Scientist: A phenylalanine sits in a loop of our target, a deoxyribosyltransferase from an unclassified Caudoviricetes virus, with helices and charged residues making up much of the surrounding site. The binder is a nanobody, and both chains are numbered sequentially, with no antibody numbering scheme.

The target sequence is MTKYEVHSPDPQPYHEKHKPGKRVYIAGRITGVPLFKLSFSIAAFTLVFRGYEPVNHASIDFGPDETEKATWEDYMRACLPMLATCDYIYLLPGWEDSRGARLEKQIADALGIKEVPTPSK

The starting nanobody is QVQLVESGGGSVQPGESLRLSCQASGRVFGIISMAWYRQAPGKQRELVARITSAGTTKYGDSAWGRFTISRDNTRNTVYLQMTSLNVEDTAVYYCNGRILSGYDEIRVKDYWGRGTQVTVSS

Backbone model:
Amino acid sequence: MTKYEVHSPDPQPYHEKHKPGKRVYIAGRITGVPLFKLSFSIAAFTLVFRGYEPVNHASIDFGPDETEKATWEDYMRACLPMLATCDYIYLLPGWEDSRGARLEKQIADALGIKEVPTPSK
Amino acid sequence: QVQLVESGGGSVQPGESLRLSCQASGRVFGIISMAWYRQAPGKQRELVARITSAGTTKYGDSAWGRFTISRDNTRNTVYLQMTSLNVEDTAVYYCNGRILSGYDEIRVKDYWGRGTQVTVSS
Repeated sequence: MTKYEVHSPDPQPYHEKHKPGKRVYIAGRITGVPLFKLSFSIAAFTLVFRGYEPVNHASIDFGPDETEKATWEDYMRACLPMLATCDYIYLLPGWEDSRGARLEKQIADALGIKEVPTPSK
Repeated sequence: QVQLVESGGGSVQPGESLRLSCQASGRVFGIISMAWYRQAPGKQRELVARITSAGTTKYGDSAWGRFTISRDNTRNTVYLQMTSLNVEDTAVYYCNGRILSGYDEIRVKDYWGRGTQVTVSS
């Protein structure tokens, strides 16, 4: 049996937004969805209203120059560390059709990152 | 953080060649492109060449036909091969790296090296 030393994230002494139990990763389809940024933004707003801290990876704007466009691998390399800091995952409708969202869900399951609770009545 | 360190600058005569190197270190995870810029005295910094993680290249007007950007992914290093140098190429050459990362949302952030002097004189 190997004994581990557990390292938790250092709560930044000057940043209150890093409170545990509140971070929610938004996952969903981007390719083929004309208003995907709006869908992610609505989800983020809804989560803020419910008292959560949304993590929205779809808000970035690269501009029109395709030579500076990130590859799928570039996105995933940036997104997966963000997912690993989250307490919950929030799955947008149609997420099943997205290669990236399916991978994020698989990783969330492996890490014990559950879907955000449904609201109480 | 990412650190970018340029090397290969120096003094040469017109018509000679130089090869600049830029090595990225630190949190190199998420670099989506690397580039060379230059700034001559009294002028604005201008793009010389850019190469993306996919290998796509873009050249500024001043570099066409004479300069070649290349990348060694195993060393996180970008090169600028400069040929047929002339006095107008005298400048400080800066390495740029664009990083895709974030905490609450993904952002593109620029990192810059300290620069390396290239002097072309007879």

How do they meet?

Colleague: That phenylalanine, target F62, touches L100 and V108 in the nanobody's CDR3, which also reaches the target's strands. CDR1 lies against a helical stretch, and CDR2 makes polar contacts. All structures and outcomes here are computed, and only experiments could confirm them.

Scientist: Each variant is compared with the parent sequence, meaning the best design so far. What does S53→H do in CDR2?

Colleague: It comes out far behind in the prediction. The nanobody's S53 hydrogen-bonds to target D74, and with histidine the model finds no reliable binding arrangement. A bulky ring probably cannot reproduce the geometry of that short hydroxyl.

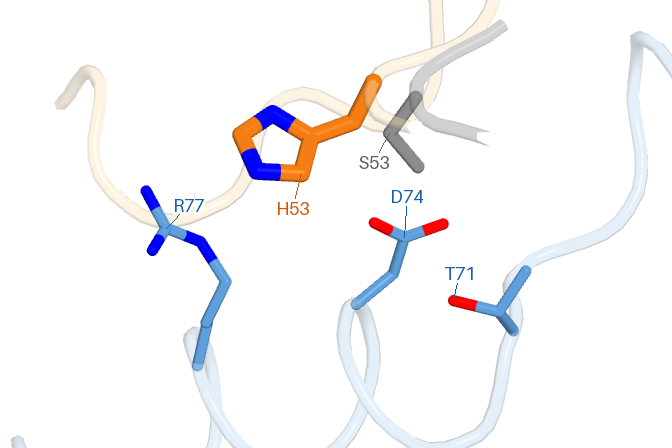
S53→H is shown with target T71, D74 and R77, with the old side chain gray, the new one orange and target residues blue. Each close-up shows one of several predicted models, with close polar atoms joined by dashes; only those that persist from model to model count as bonds in the text.

Scientist: And F29→W in CDR1?

Colleague: That is a large predicted loss. F29 rests against target R77 and P81, whose side chains both offer good surfaces for an aromatic ring. The tryptophan variant cannot be placed with confidence, so its larger ring system may be a poor fit there.

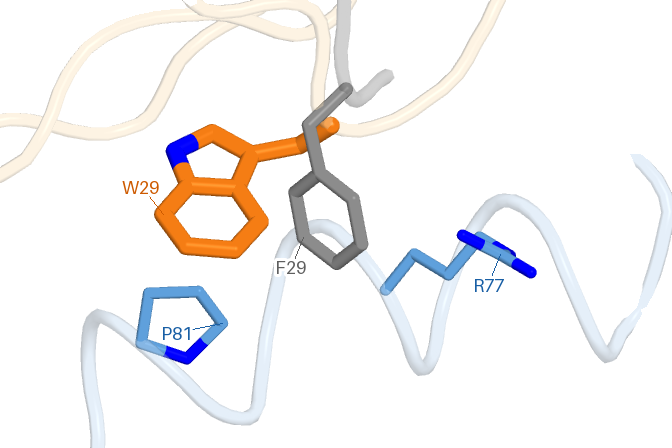
F29→W is overlaid on the parent's pose, with target R77 and P81.

Scientist: What about its neighbor, G30→S?

Colleague: The predicted effect is strongly negative. G30 has no stable contact with the target and the variant's placement is uncertain, so contacts offer no explanation. The loop may need a backbone shape that glycine adopts easily.

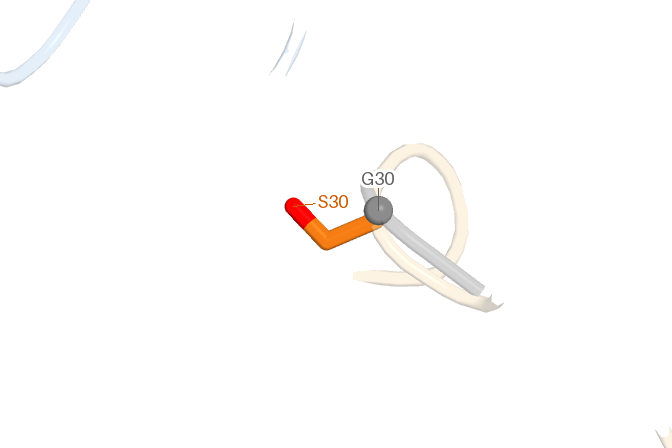
G30→S is overlaid on the parent's pose, with no target residue close enough to draw.

Scientist: How does L100→F fare in CDR3?

Colleague: It is predicted to be strongly deleterious. Leucine nestles among target F62, D74, Y75 and A78, whereas phenylalanine yields no dependable complex. Both are hydrophobic, which suggests that this spot cares about size and shape.

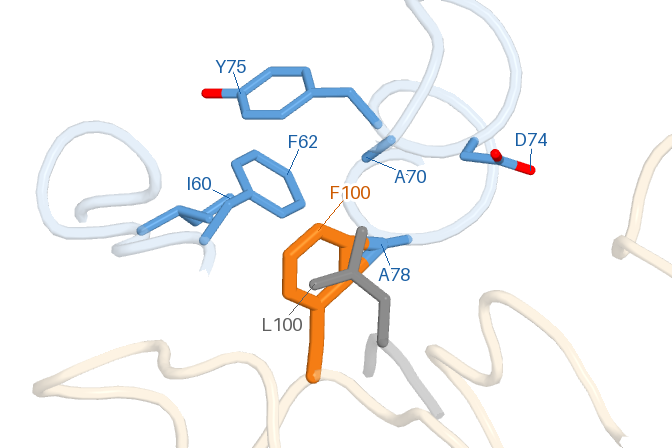
L100→F is shown with target I60, F62, A70, D74, Y75 and A78.

Scientist: What happens with I32→N in CDR1?

Colleague: The variant falls far behind in the prediction. I32 leans against target D74. Asparagine could in principle hydrogen-bond to an aspartate, but no convincing pose emerges. Isoleucine's particular shape may matter more than a possible polar partner.

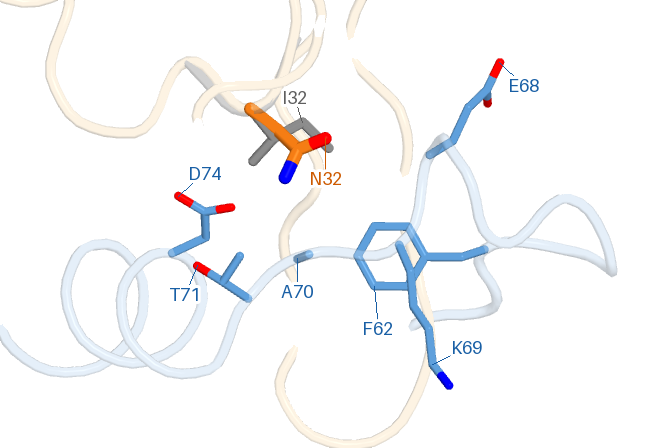
I32→N is overlaid on the parent's pose, with target F62, E68, K69, A70, T71 and D74.

Scientist: And K58→S in CDR2?

Colleague: The model gives a large predicted loss. K58 forms a salt bridge with target D65, and the serine variant has no trustworthy placement. Serine lacks both the charge and the reach for that pairing, which is a plausible cause.

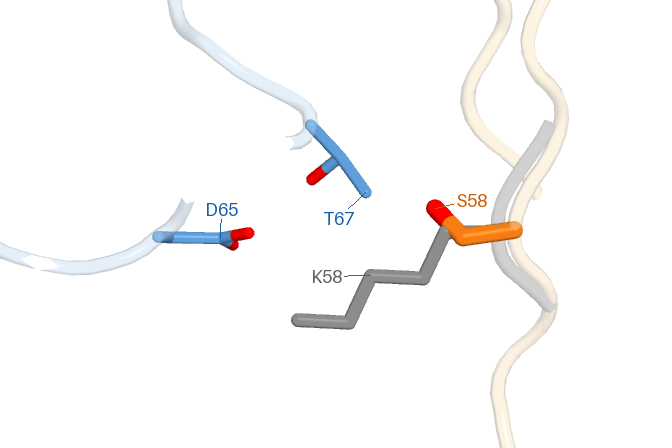
K58→S is overlaid on the parent's pose, with target D65 and T67.

Scientist: What does S101→V do in CDR3?

Colleague: It is predicted to be highly deleterious. S101 only grazes target A78, yet with valine the model cannot settle on a complex. So faint a contact explains little, though a branched side chain might strain the loop.

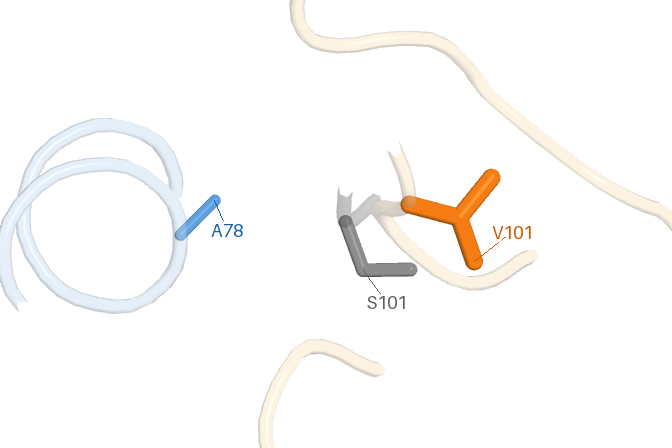
S101→V is overlaid on the parent's pose, with target A78.

Scientist: How about R98→Q, at the base of that loop?

Colleague: It comes out behind in the prediction. R98 has no persistent target contact in the parent sequence. Glutamine does contact target F62, but the nanobody sits in a different pose, so this is no simple addition to the old interface. Arginine may help set the orientation, perhaps through its charge.

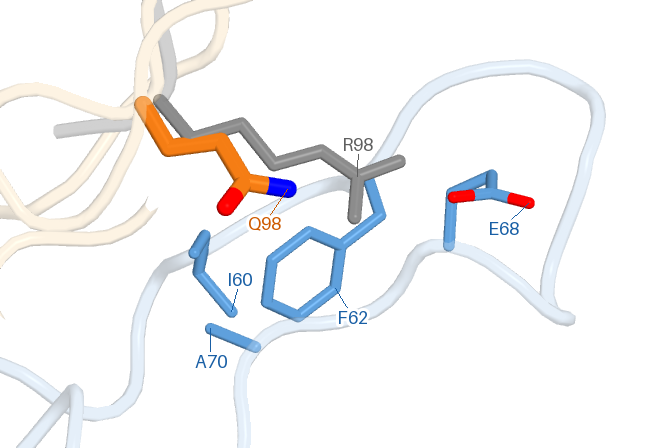
R98→Q is shown with the old binder laid onto the new pose, with target I60, F62, E68 and A70.

Scientist: What about L100→W?

Colleague: Its predicted effect is strongly negative. Leucine's fit against target F62, D74, Y75 and A78 gives way to an unresolved placement. Taken with the phenylalanine result, this suggests that the space suits a compact aliphatic group better than an aromatic ring.

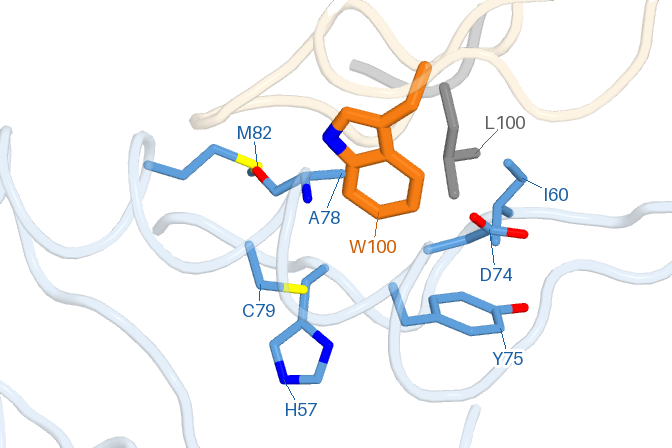
L100→W is overlaid on the parent's pose, with target H57, I60, D74, Y75, A78, C79 and M82.

Scientist: And D104→Q, further along CDR3?

Colleague: A large predicted loss follows. D104 makes a salt bridge with target R23, and its backbone hydrogen-bonds to the backbone of target N56. Neutral glutamine cannot form a salt bridge, but without a reliable structure for the variant we cannot tell whether that is the cause.

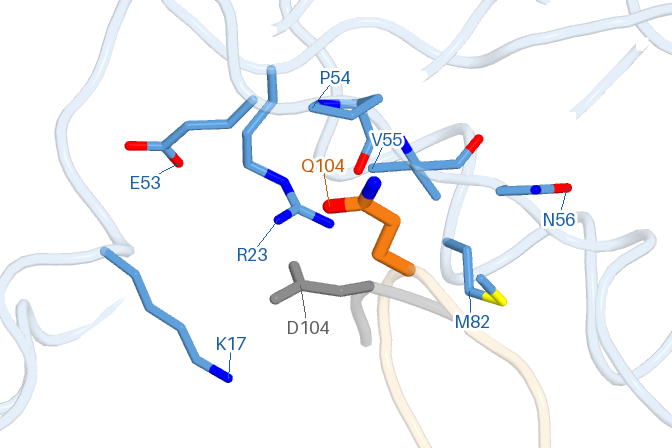
D104→Q is overlaid on the parent's pose, with target K17, R23, E53, P54, V55, N56 and M82.

Scientist: What does I32→V give?

Colleague: It comes out far behind in the prediction. Valine is just one carbon short of the isoleucine that touches target D74, yet the model loses confidence in the complex. Being hydrophobic and branched is apparently not enough here.

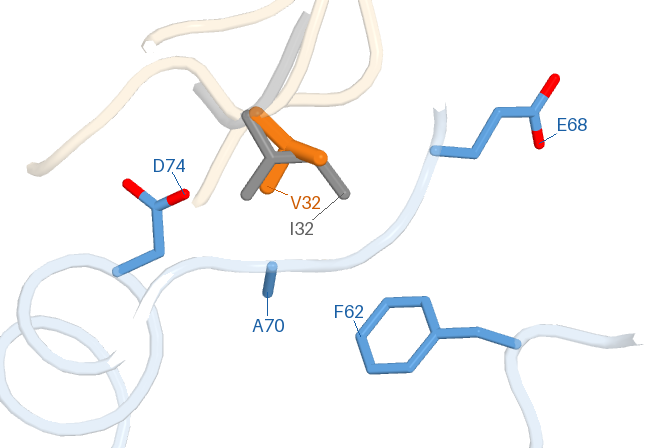
I32→V is overlaid on the parent's pose, with target F62, E68, A70 and D74.

Scientist: How does A54→N do in CDR2?

Colleague: It is predicted to be neutral. Alanine only brushes target T71, while asparagine makes fuller contact with it, and the nanobody's L100 also picks up target I60. Those additions bring no clear advantage, so the parent sequence keeps alanine.

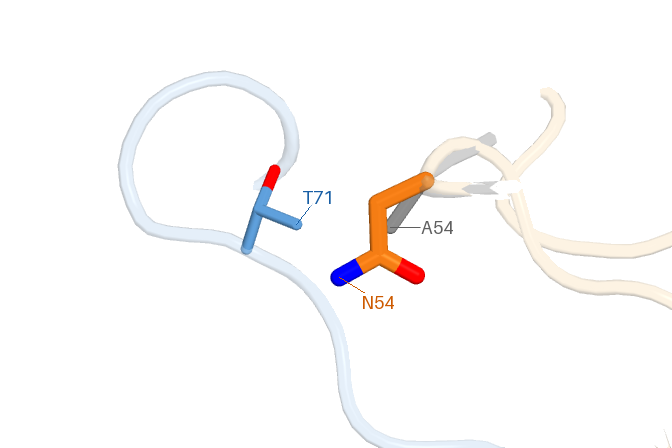
A54→N is shown with target T71.

Scientist: What about D104→K?

Colleague: It comes out ahead in the prediction and becomes the parent sequence. The salt bridge to target R23 disappears, while the backbone hydrogen bond to N56 stays. Elsewhere, the nanobody's R50 and K58 gain contact with target T67 and its R98 with target E68, while its Y103 loses contact with target T85.

The R23 salt bridge is evidently dispensable, so its loss alone cannot explain the glutamine result. Target E53 is nearby and might favor a positive charge, although this variant shows no steady bond to it. The gain may instead come from a subtle reseating of the nanobody.

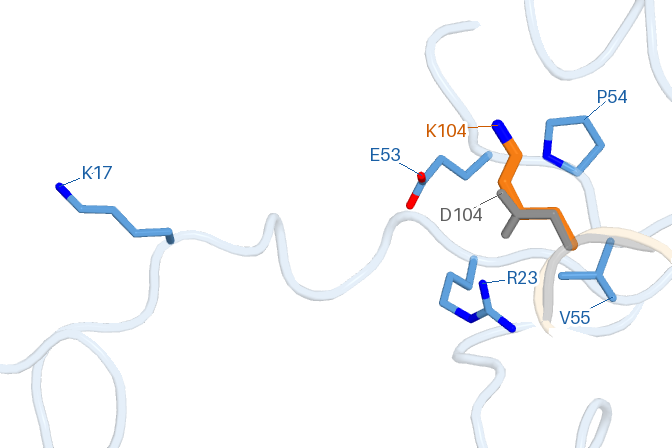
D104→K is shown with target K17, R23, E53, P54 and V55.

Scientist: With K104 in place, what does G102→L do?

Colleague: It is predicted to be strongly deleterious. G102 makes only glancing contact with target M82. Leucine might seem a natural partner for methionine, but the variant has no credible pose. There may be no room for a side chain, or the loop may need glycine's flexibility.

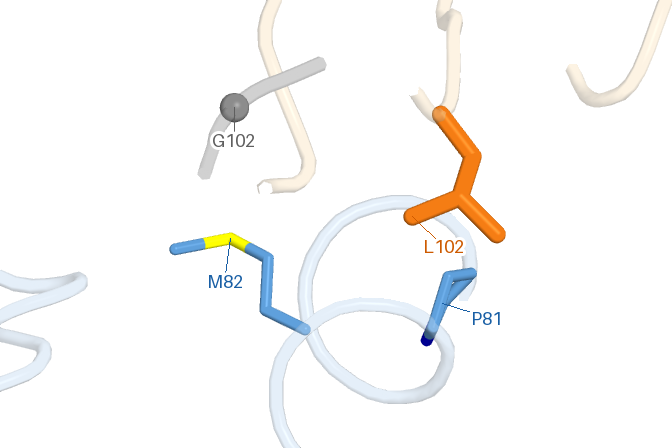
G102→L is overlaid on the parent's pose, with target P81 and M82.

Scientist: And G102→Q?

Colleague: The predicted effect is again strongly negative. Glycine's light touch on target M82 is replaced by an uncertain arrangement. Since polar and nonpolar replacements fare alike, bulk or backbone geometry is a likelier cause than polarity.

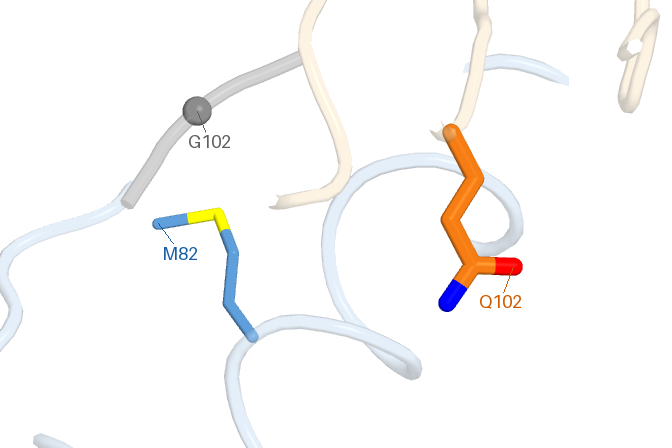
G102→Q is overlaid on the parent's pose, with target M82.

Scientist: What happens with R107→K in CDR3?

Colleague: The prediction is essentially unchanged. Arginine and lysine both just skim target I60, and the charge is conserved, so the interface probably sees little difference. R107 stays in the parent sequence.

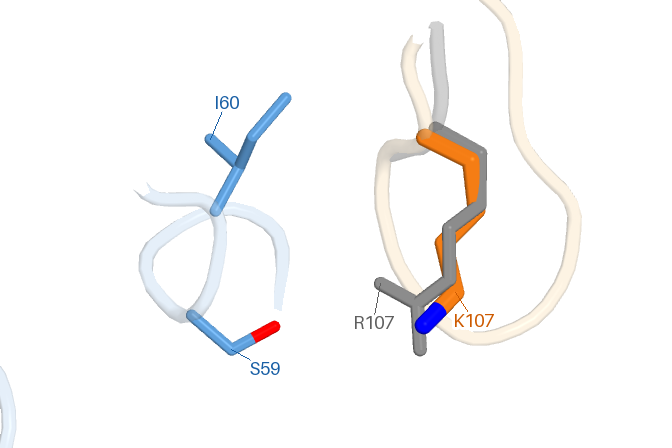
R107→K is shown with target S59 and I60.

Scientist: And next to it, I106→L?

Colleague: This mutation is predicted to be beneficial, and it joins K104 in the parent sequence. Isoleucine lies against target H57, I60, Y75 and M82. Leucine keeps all of those and also reaches A78. It has the same volume but branches farther from the backbone, which probably fills this largely hydrophobic patch better.

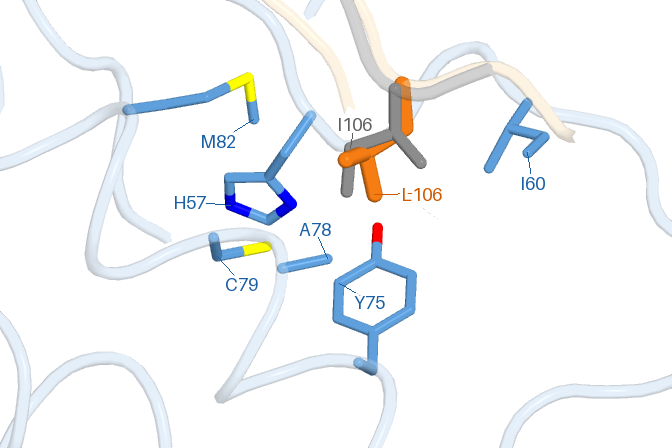
I106→L is shown with target H57, I60, Y75, A78, C79 and M82.

Scientist: How does I32→Y fare?

Colleague: It brings a large predicted loss. Isoleucine sits against target D74, and with tyrosine no well-defined complex appears. Polar, smaller and aromatic replacements all fall far behind, which points to a close shape requirement, either against the target or within the nanobody.

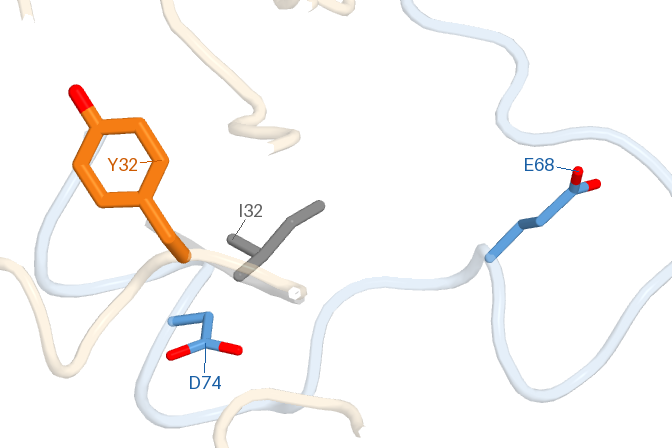
I32→Y is overlaid on the parent's pose, with target E68 and D74.

Scientist: Which design is best overall?

Colleague: The one carrying D104→K/I106→L, which comes out far ahead of the start in the prediction and has a confidently modelled interface.

Its sequence is QVQLVESGGGSVQPGESLRLSCQASGRVFGIISMAWYRQAPGKQRELVARITSAGTTKYGDSAWGRFTISRDNTRNTVYLQMTSLNVEDTAVYYCNGRILSGYKELRVKDYWGRGTQVTVSS

In this model, the nanobody's K104 does form a salt bridge with target E53. Its R50 forms a salt bridge with target E68 and a hydrogen bond to T67, and its R98 hydrogen-bonds to the backbone of E68.

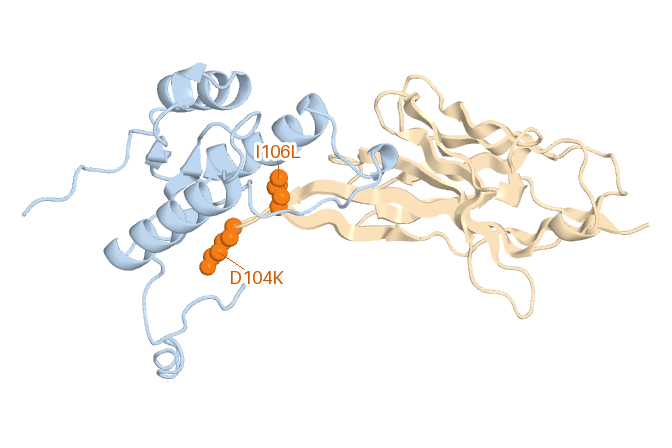
The whole final complex is shown with the target pale blue, the binder pale orange and the side chains that differ from the start as orange spheres.

Scientist: So what does this target want from a binder?

Colleague: The predictions favor well-fitted aliphatic side chains from CDR3: leucine at 100 against target F62 and A78, and leucine at 106 against target H57, I60, Y75, A78 and M82. V108 also covers target F62, though it is never varied. Along the target's helical surface, they favor the binder's F29 on R77 and P81, and its I32 and S53 at D74.

Around that core, positive charge appears to suit the target's acidic residues, with binder K58 at D65, R50 and R98 at E68, and K104 at E53. Backbone hydrogen bonds from binder positions 103 and 104 to target R23 and N56 persist from start to finish, as does the bond from binder E105 to target S59.

Binder positions 54 and 107 tolerate the modest mutations tried. The predictions argue against larger rings at 29, aromatics at 53 or 100, replacing I32, and the neutral substitutions tried at 58, 98 and 104. They also favor keeping G30, S101 and G102, which make little or no contact with the target but may hold the loops in shape.